Side chains at the interface of an antibody Fv and DhaM

The starting design is an antibody Fv modelled against a mostly helical face of DhaM, the phosphoryl donor subunit of PEP-dependent dihydroxyacetone kinase 2 from Listeria innocua serovar 6a. All structures and binding outcomes here are computed, not measured.

Target sequence: MISIVLVSHSQKITEGLQEMIVEMVGDTVHIISSGGTGDGRLGTNALMIADNIATCTNSEHIYIFCDIGSAILSAETALELLDTELLEKTTIIDAPLVEGAFTAAVQSLVNPSKEAILQELTNVH

Starting design: VH: QVQLVQSGAEVKKPGSSVKVSCKASGGSFSDNQFSWVRQAPGQGLEYLGWILVDDDITKYNEKFKGRVTITADKSTSTAYMELSSLRSEDTAVYYCARAGIDDDGFYGEFAYWGQGTMVTVSS VL: DVVMTQSPLSLPVTLGQPASISCRSSQSFSPIQAKRSLYWFQQRPGQSPRRLIYKLSNRDSGVPDRFSGSGSGTDFTLKISRVEAEDVGVYYCMQTLQSPKTFGQGTKLEIK

Computed backbone of the complex, before any changes:
């Protein structure tokens, strides 16, 4: 099983994207909405992102997708808050939020290996 | 353009504290990361820690055993680094640095640097 | 801590000739990790450090194209294709993958 963590300044964007992906892939992929500040405001929250990653203890790998530069900075910061075991299985992907997250989720149904997922993501840009 | 202007040189006695300021202009302050690095005379660079301003989250190099505190004041666009229980080994130039971000991306850490603040610890 | 070991520590170079600085990490980086976590800085005499290369191979704005960064695994390299007088200074690699962030010891580049 893999996890996909969605980061944006908008909680509504990440919740909507989560809903769309789950419709396609069901419960076989763990999709986590991590947009917004956690208190309903626009923004990001690196501590919330790190806490959400920490819930992914059963995942073979954790893939993070972000929409804009400050979301990427928050995700990078969250990685610095992780323990070593989680850090080693977490990757921030340089791909568009929507297309990248969909591609990773769908590819994991065919072959969930990190190599296969990363290869398929090279086609997104 | 982004500028980071640091406070002036300080001379301190062992056991005291120093607080160095870093005033930022020409870019986003609140949704950015500020880092602190030091350089002892004739030596290399040593990382101290960072703050993510809006989140008000900090991470420190454990080597300093809780002696370092990094804060930010959004109303003045100023980051601070305070080092307590000063020792002669803390004599160094202290630098602040800011990450590079815009709406499209994150262009790495330490993109912009202050001019440095010399802190001398002697009795 | 991830140790970043630079070589050489002193690099005298003839003007106009190429220079190469090596940085070796105590821990292997995957390709994705390297592309997010490997940096190079230049510190000219009496000045603050200046970022040259971020995220493995990206030149910062205003950095001449004679500078390039590359590498994989544990081995990373900064190359200067033709050294100019303004290139005198100390060069540092840095990793940001694991806390604490760590710099190499520096390589002093001089014109002989």
């Amino acid at each position: 099983m893999i996890s996909i963590v969605l980061v944006s300044h908008s909680q509504k964007i990440t919740e909507g994207l989560q809903e769309m992906i789950v419709e396609m892939v069901g419960d076989t992929v763990h999709i986590i909405s991590s947009g917004g500040t956690g208190d309903g405001r626009l923004g990001t929250n690196a501590l919330m992102i790190a806490d959400n990653i920490a819930t992914c203890t059963n995942s073979e790998h954790i893939y993070i997708f972000c929409d804009i530069g400050s979301a990427i900075l928050s995700a990078e910061t969250a990685l610095e808050l992780l323990d070593t075991e989680l850090l080693e299985k977490t990757t921030i992907i340089d791909a568009p939020l929507v297309e990248g997250a969909f591609t990773a989720a769908v590819q994991s149904l065919v072959n969930p290996s990190k190599e296969a997922i990363l290869q398929e993501l090279t086609n997104v840009h | 353009q982004v500028q980071l202007v640091q406070s002036g040189a300080e001379v301190k006695k062992p056991g005291s504290s120093v607080k160095v300021s870093c005033k930022a202009s020409g870019g986003s302050f609140s949704d950015n990361q500020f880092s602190w690095v030091r350089q002892a005379p004739g030596q290399g660079l040593e990382y101290l820690g960072w703050i993510l301003v809006d989140d008000d989250i900090t991470k420190y190099n454990e080597k300093f055993k809780g002696r370092v505190t990094i804060t930010a004041d959004k109303s003045t666009s100023t980051a601070y680094m305070e080092l307590s229980s000063l020792r002669s080994e803390d004599t160094a130039v202290y630098y602040c640095a800011r990450a590079g971000i815009d709406d499209d991306g994150f262009y790495g850490e330490f993109a912009y640097w202050g001019q440095g603040t010399m802190v001398t610890v002697s009795s | 801590d991830v140790v970043m070991t630079q070589s050489p520590l002193s690099l005298p170079v003839t003007l106009g000739q190429p220079a190469s600085i090596s940085c070796r990490s105590s821990q292997s980086f995957s390709p994705i990790q390297a592309k997010r976590s490997l940096y190079w800085f230049q510190q000219r005499p009496g000045q603050s450090p200046r970022r040259l290369i971020y995220k493995l191979s990206n030149r910062d704005s205003g950095v001449p194209d004679r500078f390039s960064g590359s590498g994989s695994g544990t081995d990373f390299t900064l190359k200067i294709s033709r050294v100019e007088a303004e290139d005198v200074g100390v060069y540092y690699c840095m990793q940001t993958l694991q806390s604490p962030k760590t710099f190499g010891q520096g390589t002093k580049l001089e014109i002989k």

Numbering is sequential along each chain, not by an antibody scheme. Heavy D31, Q33, W50, L52, I101 and F106 cover the target helix from S70 to E80. Light R36 forms a salt bridge with target E76, while light K101 and heavy W50 engage target E80. Each mutant is made from the reference, the best design so far, which at first is the starting design.

Problem: What do heavy D102→T and F106→N, both in CDR-H3, do?

Solution: Predicted affinity is about unchanged, so the reference stays. Heavy F106 lies against target I72, L73 and E76, whereas neither new residue keeps a steady contact. The pose shifts, and new interactions, including a salt bridge from heavy D54 to target R41, may offset the loss.

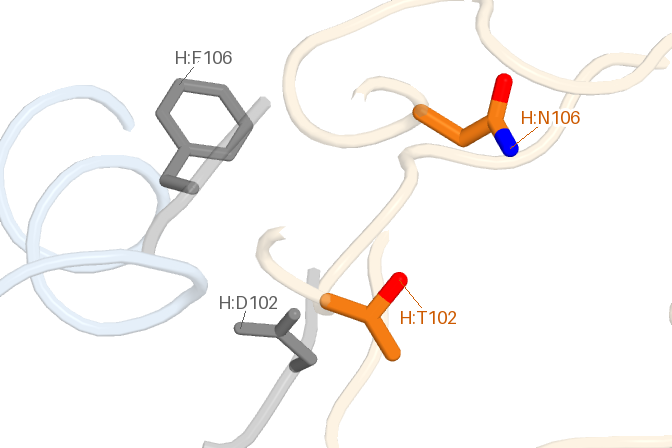
Heavy F106→N and D102→T, with the old binder laid onto the new pose; close-ups show old side chains gray, new ones orange and target residues blue, though none is near enough here. Throughout, dashed lines are the polar contacts of just the one model drawn; the text follows the consensus of the predictions, so the two can differ.

Problem: How does a mutant with heavy D104→T in CDR-H3 and light R36→F in CDR-L1 fare?

Solution: Predicted affinity decreases sharply, and the edits are dropped. Heavy D104 only grazes target G69, but light R36 pairs with target E76, whose charge phenylalanine cannot balance. That is the likelier cause, though the mutant has no reliable pose to inspect.

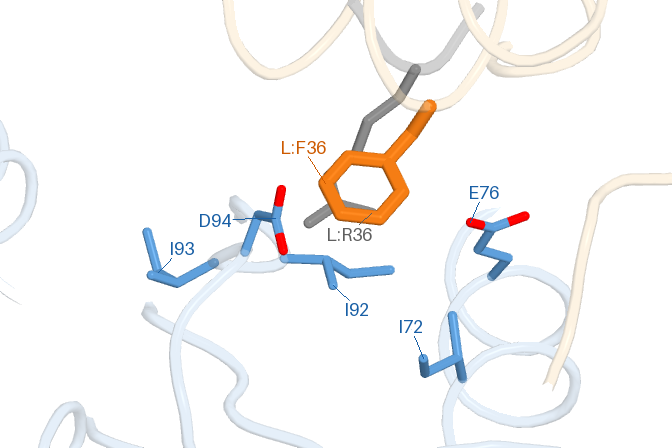
Light R36→F with target I72, E76 and I92.

Problem: What follows from heavy F106→D with light L38→I in CDR-L1?

Solution: The pair is predicted to impair binding and is not kept. Light L38 has no steady target contact to lose. The new pose is uncertain, but aspartate at heavy 106 may be repelled by target E76 in a way that neutral asparagine is not.

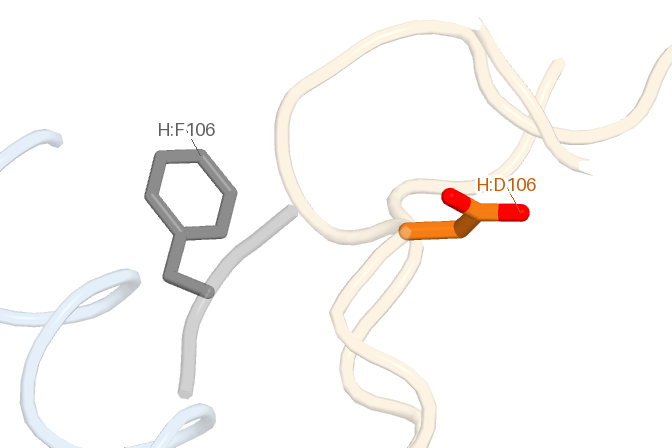
Heavy F106→D, with the old binder laid onto the new pose and no target residue in range.

Problem: What happens with heavy D55→N in CDR-H2, heavy D102→L and light R36→N?

Solution: Predicted affinity is far lower, and the reference stands. In the reference, heavy D55 hydrogen-bonds to the target A46 backbone and heavy D102 is peripheral. The mutant cannot be placed confidently, but losing the light R36 salt bridge is again a plausible cause.

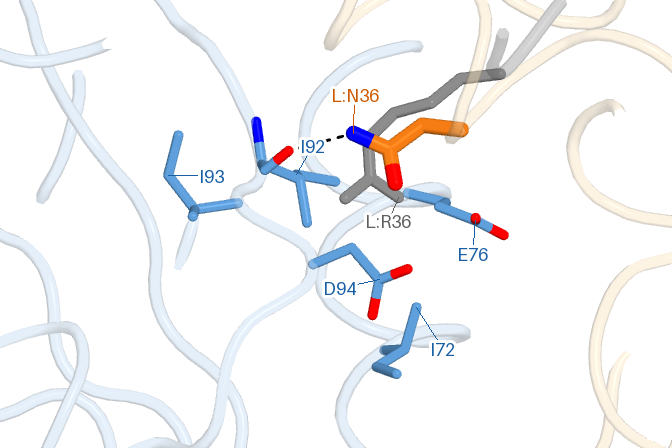
Light R36→N with target I72, E76 and I92.

Problem: How do heavy F106→H and light R36→M compare with the reference?

Solution: The mutant underperforms badly in silico and is set aside. Both original residues meet target E76. Methionine offers length without charge, which suggests that reach alone is insufficient, although the histidine edit and an unsettled pose cloud that reading.

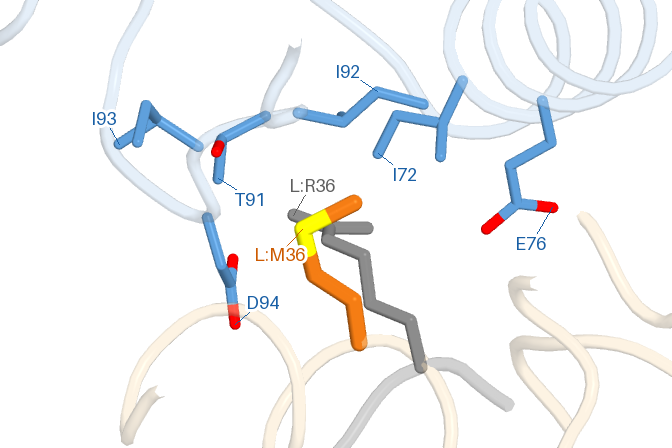
Light R36→M with target I72, E76 and T91.

Problem: What is the effect of heavy D102→Q with light Q98→K in CDR-L3?

Solution: The predicted effect is neutral, and neither edit is kept. Heavy 102 stays at the margin. Light 98 goes from brushing target T84 to a salt bridge with target E88, a sensible charge match that brings no clear gain here.

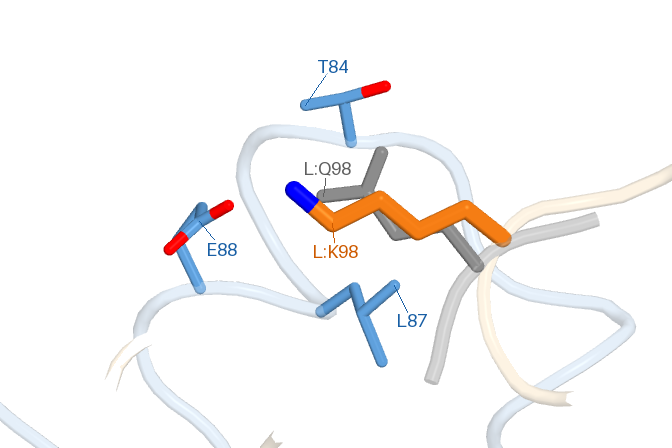
Light Q98→K with target T84, L87 and E88.

Problem: What comes of heavy W50→F and I57→V in CDR-H2, together with heavy F106→I?

Solution: Predicted affinity decreases greatly, leaving the reference in place. Phenylalanine lacks the ring NH with which heavy W50 bonds to target E80, and valine has less reach toward target A46, L47 and L81. With every edited side chain smaller and no dependable pose, the cause cannot be isolated.

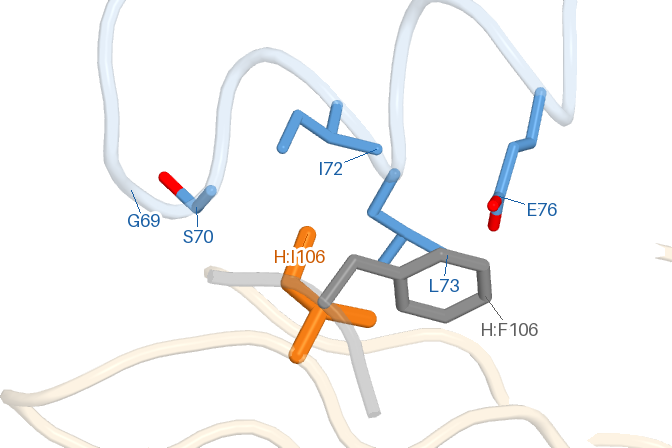
Heavy F106→I with target I72, L73 and E76.

Problem: What do light R36→K and, in CDR-L3, light S99→K do?

Solution: Predicted affinity is lower, so both are discarded. Light K36 loses the bridge to target E76 and only skims target L79, L87 and T90, while light K99 gains a hydrogen bond to the target E80 backbone. Arginine's longer reach and forked tip may matter as well as its charge.

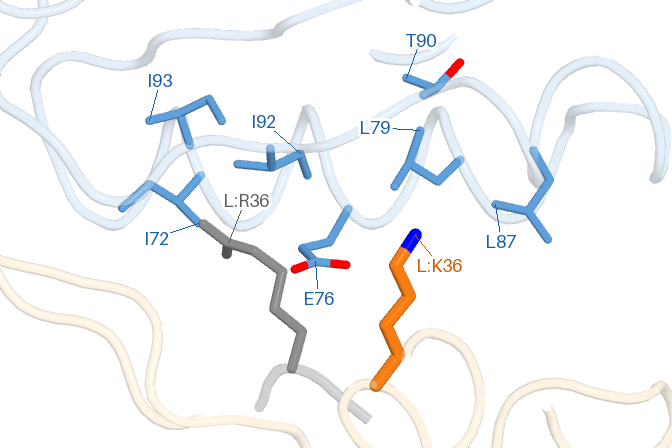
Light R36→K with target E76, L79, L87 and T90.

Problem: How does the design respond to heavy D55→L, D103→I and F106→Y?

Solution: Predicted affinity holds level, and the reference remains. Heavy Y106 keeps the ring contacts and adds a hydrogen bond to target E76. Heavy L55 trades the bond to target A46 for contact with target N45, heavy I103 makes no steady contact, and heavy L52 loses its hold on the helix. Gains and losses may cancel.

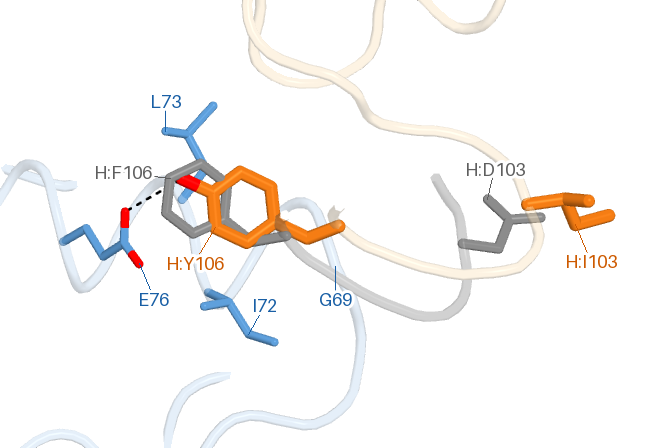
Heavy F106→Y and D103→I with target G69, I72, L73 and E76.

Problem: What about heavy D102→T and G105→R in CDR-H3, with light I32→E in CDR-L1?

Solution: The mutant roughly matches the reference in silico and is not adopted. Both heavy positions remain marginal. Light E32 rests against target T91 and L118 as isoleucine does, suggesting that this edge does not require a hydrophobic residue.

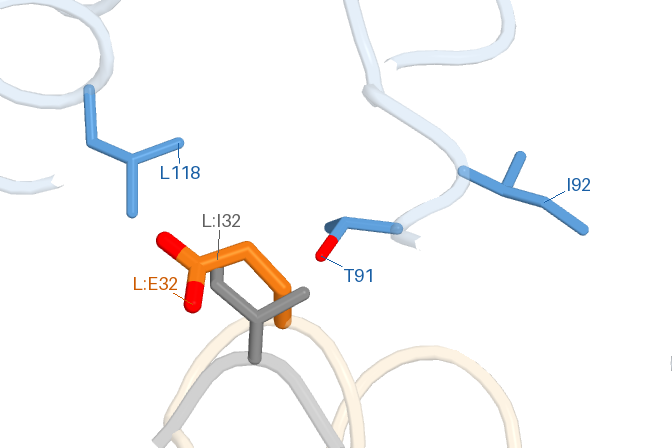
Light I32→E with target T91, I92 and L118.

Problem: What results from heavy A99→M, D103→F and D104→T, all in CDR-H3?

Solution: Predicted binding hardly changes, so the reference is retained. Heavy M99 reaches target L73, but heavy Q33 and F106 no longer press against it. Heavy F103 and T104 engage little or nothing, so removing these aspartates does not seem sufficient for a gain.

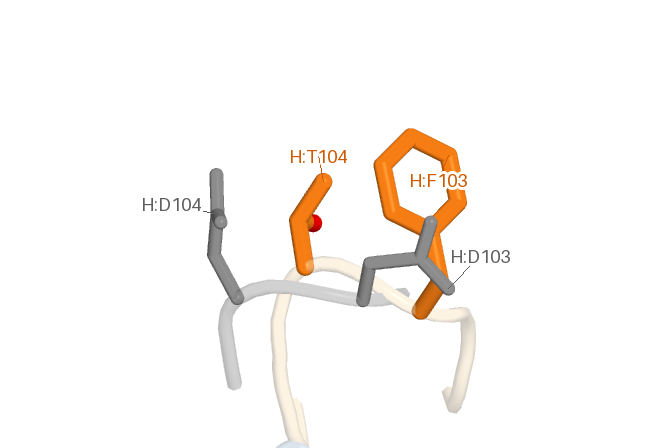
Heavy D103→F and D104→T, with no target residue close enough to draw.

Problem: What happens when heavy Q33→L in CDR-H1 joins heavy W50→T and D104→S?

Solution: The predicted effect is strongly negative, and nothing is carried forward. In the reference, heavy Q33 lies against target L73, heavy W50 covers target T77 and E80, and heavy D104 is peripheral. Threonine is much smaller than tryptophan and probably cannot replace it, though no trustworthy pose confirms this.

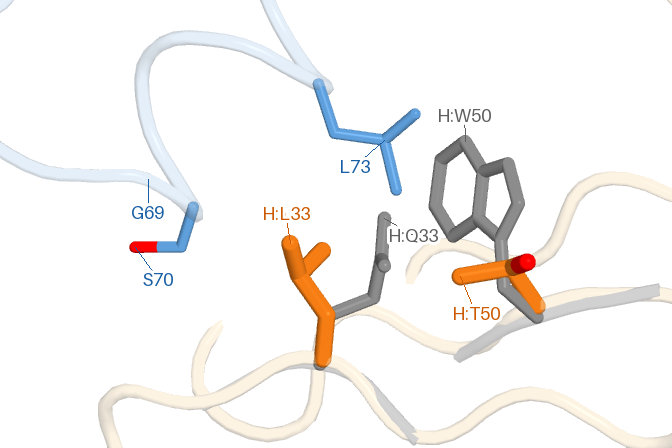
Heavy W50→T and Q33→L with target G69, S70 and L73, the old binder laid onto the new pose.

Problem: How do heavy I57→L, D103→I and D104→F fare together?

Solution: Predicted affinity increases greatly, and this mutant becomes the reference. Heavy I103 forms a backbone-to-backbone hydrogen bond with target G69, which the aspartate only brushes. Heavy F104 lightly meets target G69 and I72, and heavy L57 sits more loosely than isoleucine. Nonpolar residues may settle CDR-H3 against this uncharged end of the helix, but the contacts do not explain so large a gain, and no edit can be credited alone.

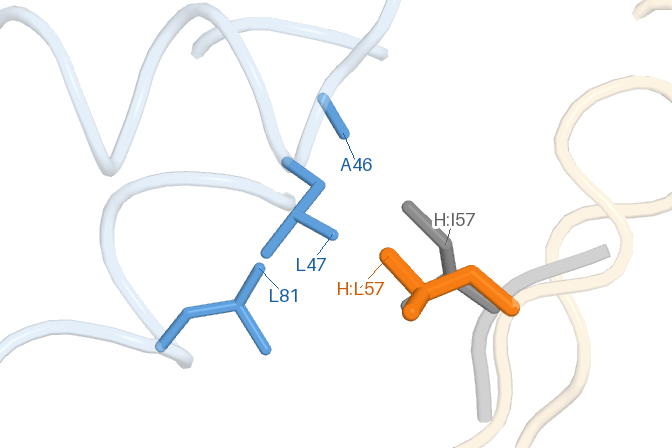
Heavy I57→L with target A46, L47 and L81.

Problem: What do the neighboring edits heavy F104→Y and G105→T do?

Solution: They are predicted to improve binding, and both enter the reference. Each position still makes only faint contact with target G69 and I72, with the tyrosine also skimming target D67 and I68. The contacts explain little, though replacing glycine may stiffen the loop.

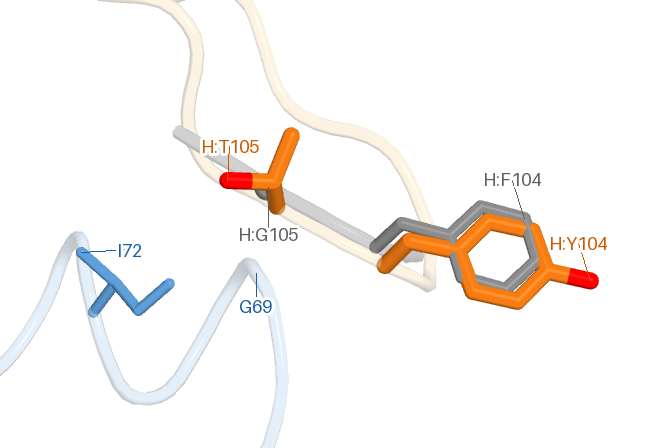
Heavy F104→Y and G105→T with target G69 and I72.

Problem: What follows from heavy N32→D in CDR-H1, L52→S in CDR-H2 and Y104→I?

Solution: Predicted affinity is much lower, so the reference stands. Heavy L52 rests on target L73 and T77, whereas serine only grazes T77, and heavy 32 loses its faint contact with L73. The backbone bond to target G69 moves from heavy I103 to I104. Lost hydrophobic cover on the helix and a shifted loop may both contribute.

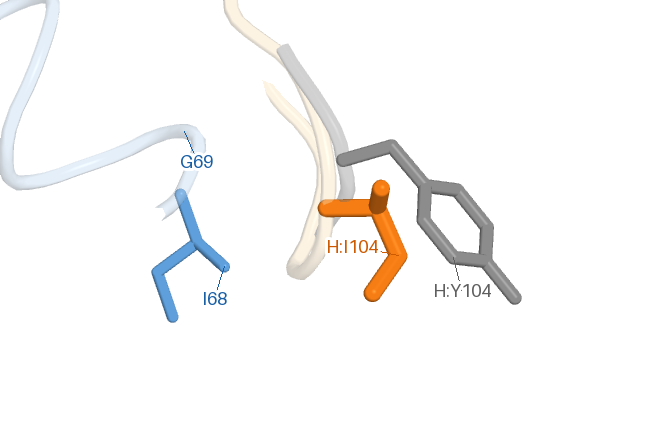
Heavy Y104→I with target I68 and G69.

Problem: How does heavy E109→Y in CDR-H3 fare with light Q98→R and K101→R in CDR-L3?

Solution: The mutant outperforms the reference in silico and replaces it. Heavy E109 holds a negative charge near target E80, while tyrosine removes that charge and lies against target L73. Light 98, previously without steady contact, now meets target L87 and forms a salt bridge with target E88. Light R101 keeps the bridge to target E80 and adds close packing. All three edits plausibly suit this acidic surface, but their contributions cannot be separated.

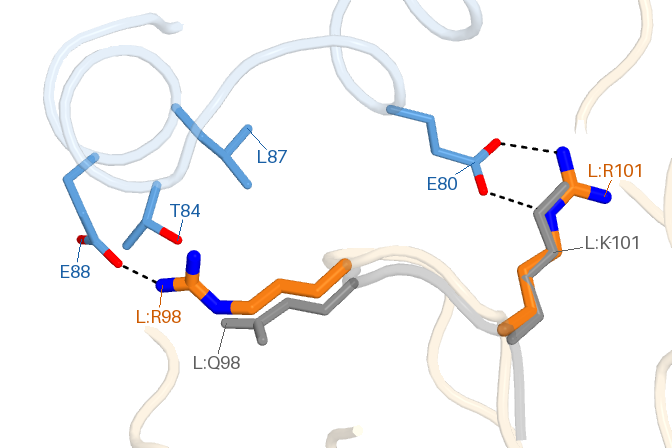
Light Q98→R and K101→R with target E80, T84, L87 and E88.

Problem: What is the effect of heavy D31→Y in CDR-H1 with heavy Y104→H?

Solution: Predicted affinity stays about the same, and neither edit is kept. Heavy 31 exchanges contact with target S70 for target H9, and heavy H104 skims target G69 and I72 much as tyrosine does. Light R98 loses its bridge to target E88, which suggests that this pairing is dispensable.

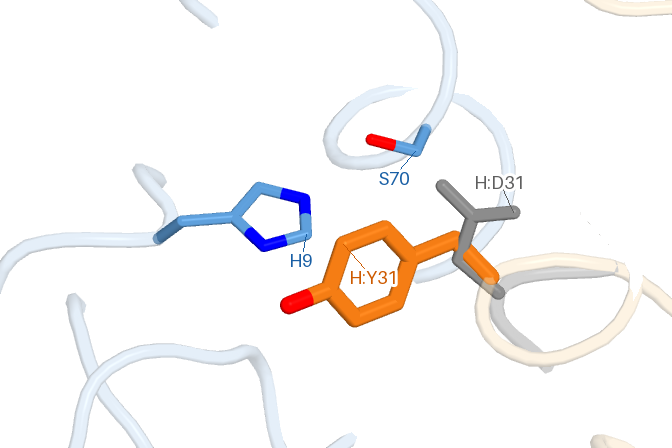
Heavy D31→Y with target H9 and S70.

Problem: What comes of heavy W50→M, D55→H and Y104→I?

Solution: Predicted affinity decreases, and the reference is retained. Heavy H55 keeps the bond to the target A46 backbone and adds contact with target T44 and N45, while heavy I104 gains a backbone bond to target G69. Heavy M50, however, only brushes target T77 and E80. Losing tryptophan's broad ring and hydrogen bond is the likeliest cause.

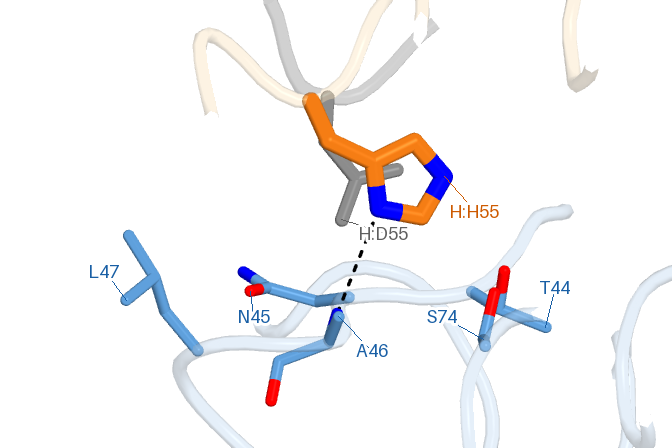
Heavy D55→H with target T44, N45, A46 and L47.

The best design overall carries heavy I57→L, D103→I, D104→Y, G105→T and E109→Y, with light Q98→R and K101→R. Its predicted affinity is far higher than that of the starting design, and its interface is modelled with confidence.

Final design: VH: QVQLVQSGAEVKKPGSSVKVSCKASGGSFSDNQFSWVRQAPGQGLEYLGWILVDDDLTKYNEKFKGRVTITADKSTSTAYMELSSLRSEDTAVYYCARAGIDIYTFYGYFAYWGQGTMVTVSS VL: DVVMTQSPLSLPVTLGQPASISCRSSQSFSPIQAKRSLYWFQQRPGQSPRRLIYKLSNRDSGVPDRFSGSGSGTDFTLKISRVEAEDVGVYYCMQTLRSPRTFGQGTKLEIK

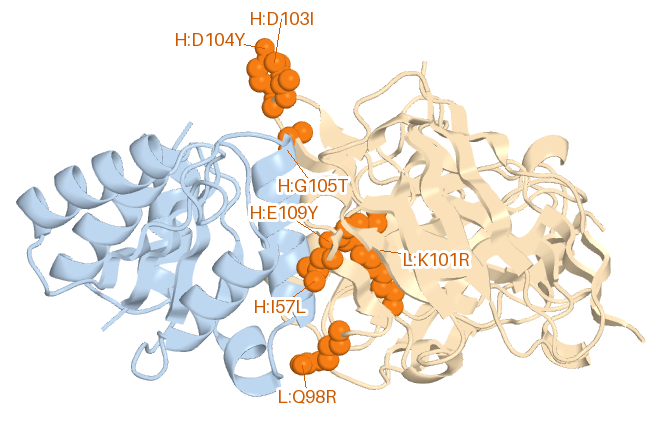
The whole final complex, with the target pale blue, the binder pale orange and side chains that differ from the start as orange spheres.

The predictions favor a binder that covers target I72, L73 and T77 with nonpolar side chains and meets the adjacent glutamates with positive ones. Arginine at light 36, facing target E76, and tryptophan at heavy 50, bonding to target E80, have the strongest support: every mutant replacing either underperforms, though always with other edits present. Leucine at heavy 52 and isoleucine at heavy 101 cover the helix, and phenylalanine or tyrosine fits heavy 106, although a mutant with asparagine there holds level in a shifted pose.

The predictions also favor, as groups, uncharged residues at heavy 103 to 105 with a ring at 104, and tyrosine at heavy 109 with arginines at light 98 and 101. They argue against acidic residues facing target E76 or E80, lysine as a substitute for light R36, and smaller side chains at heavy 50 or 52.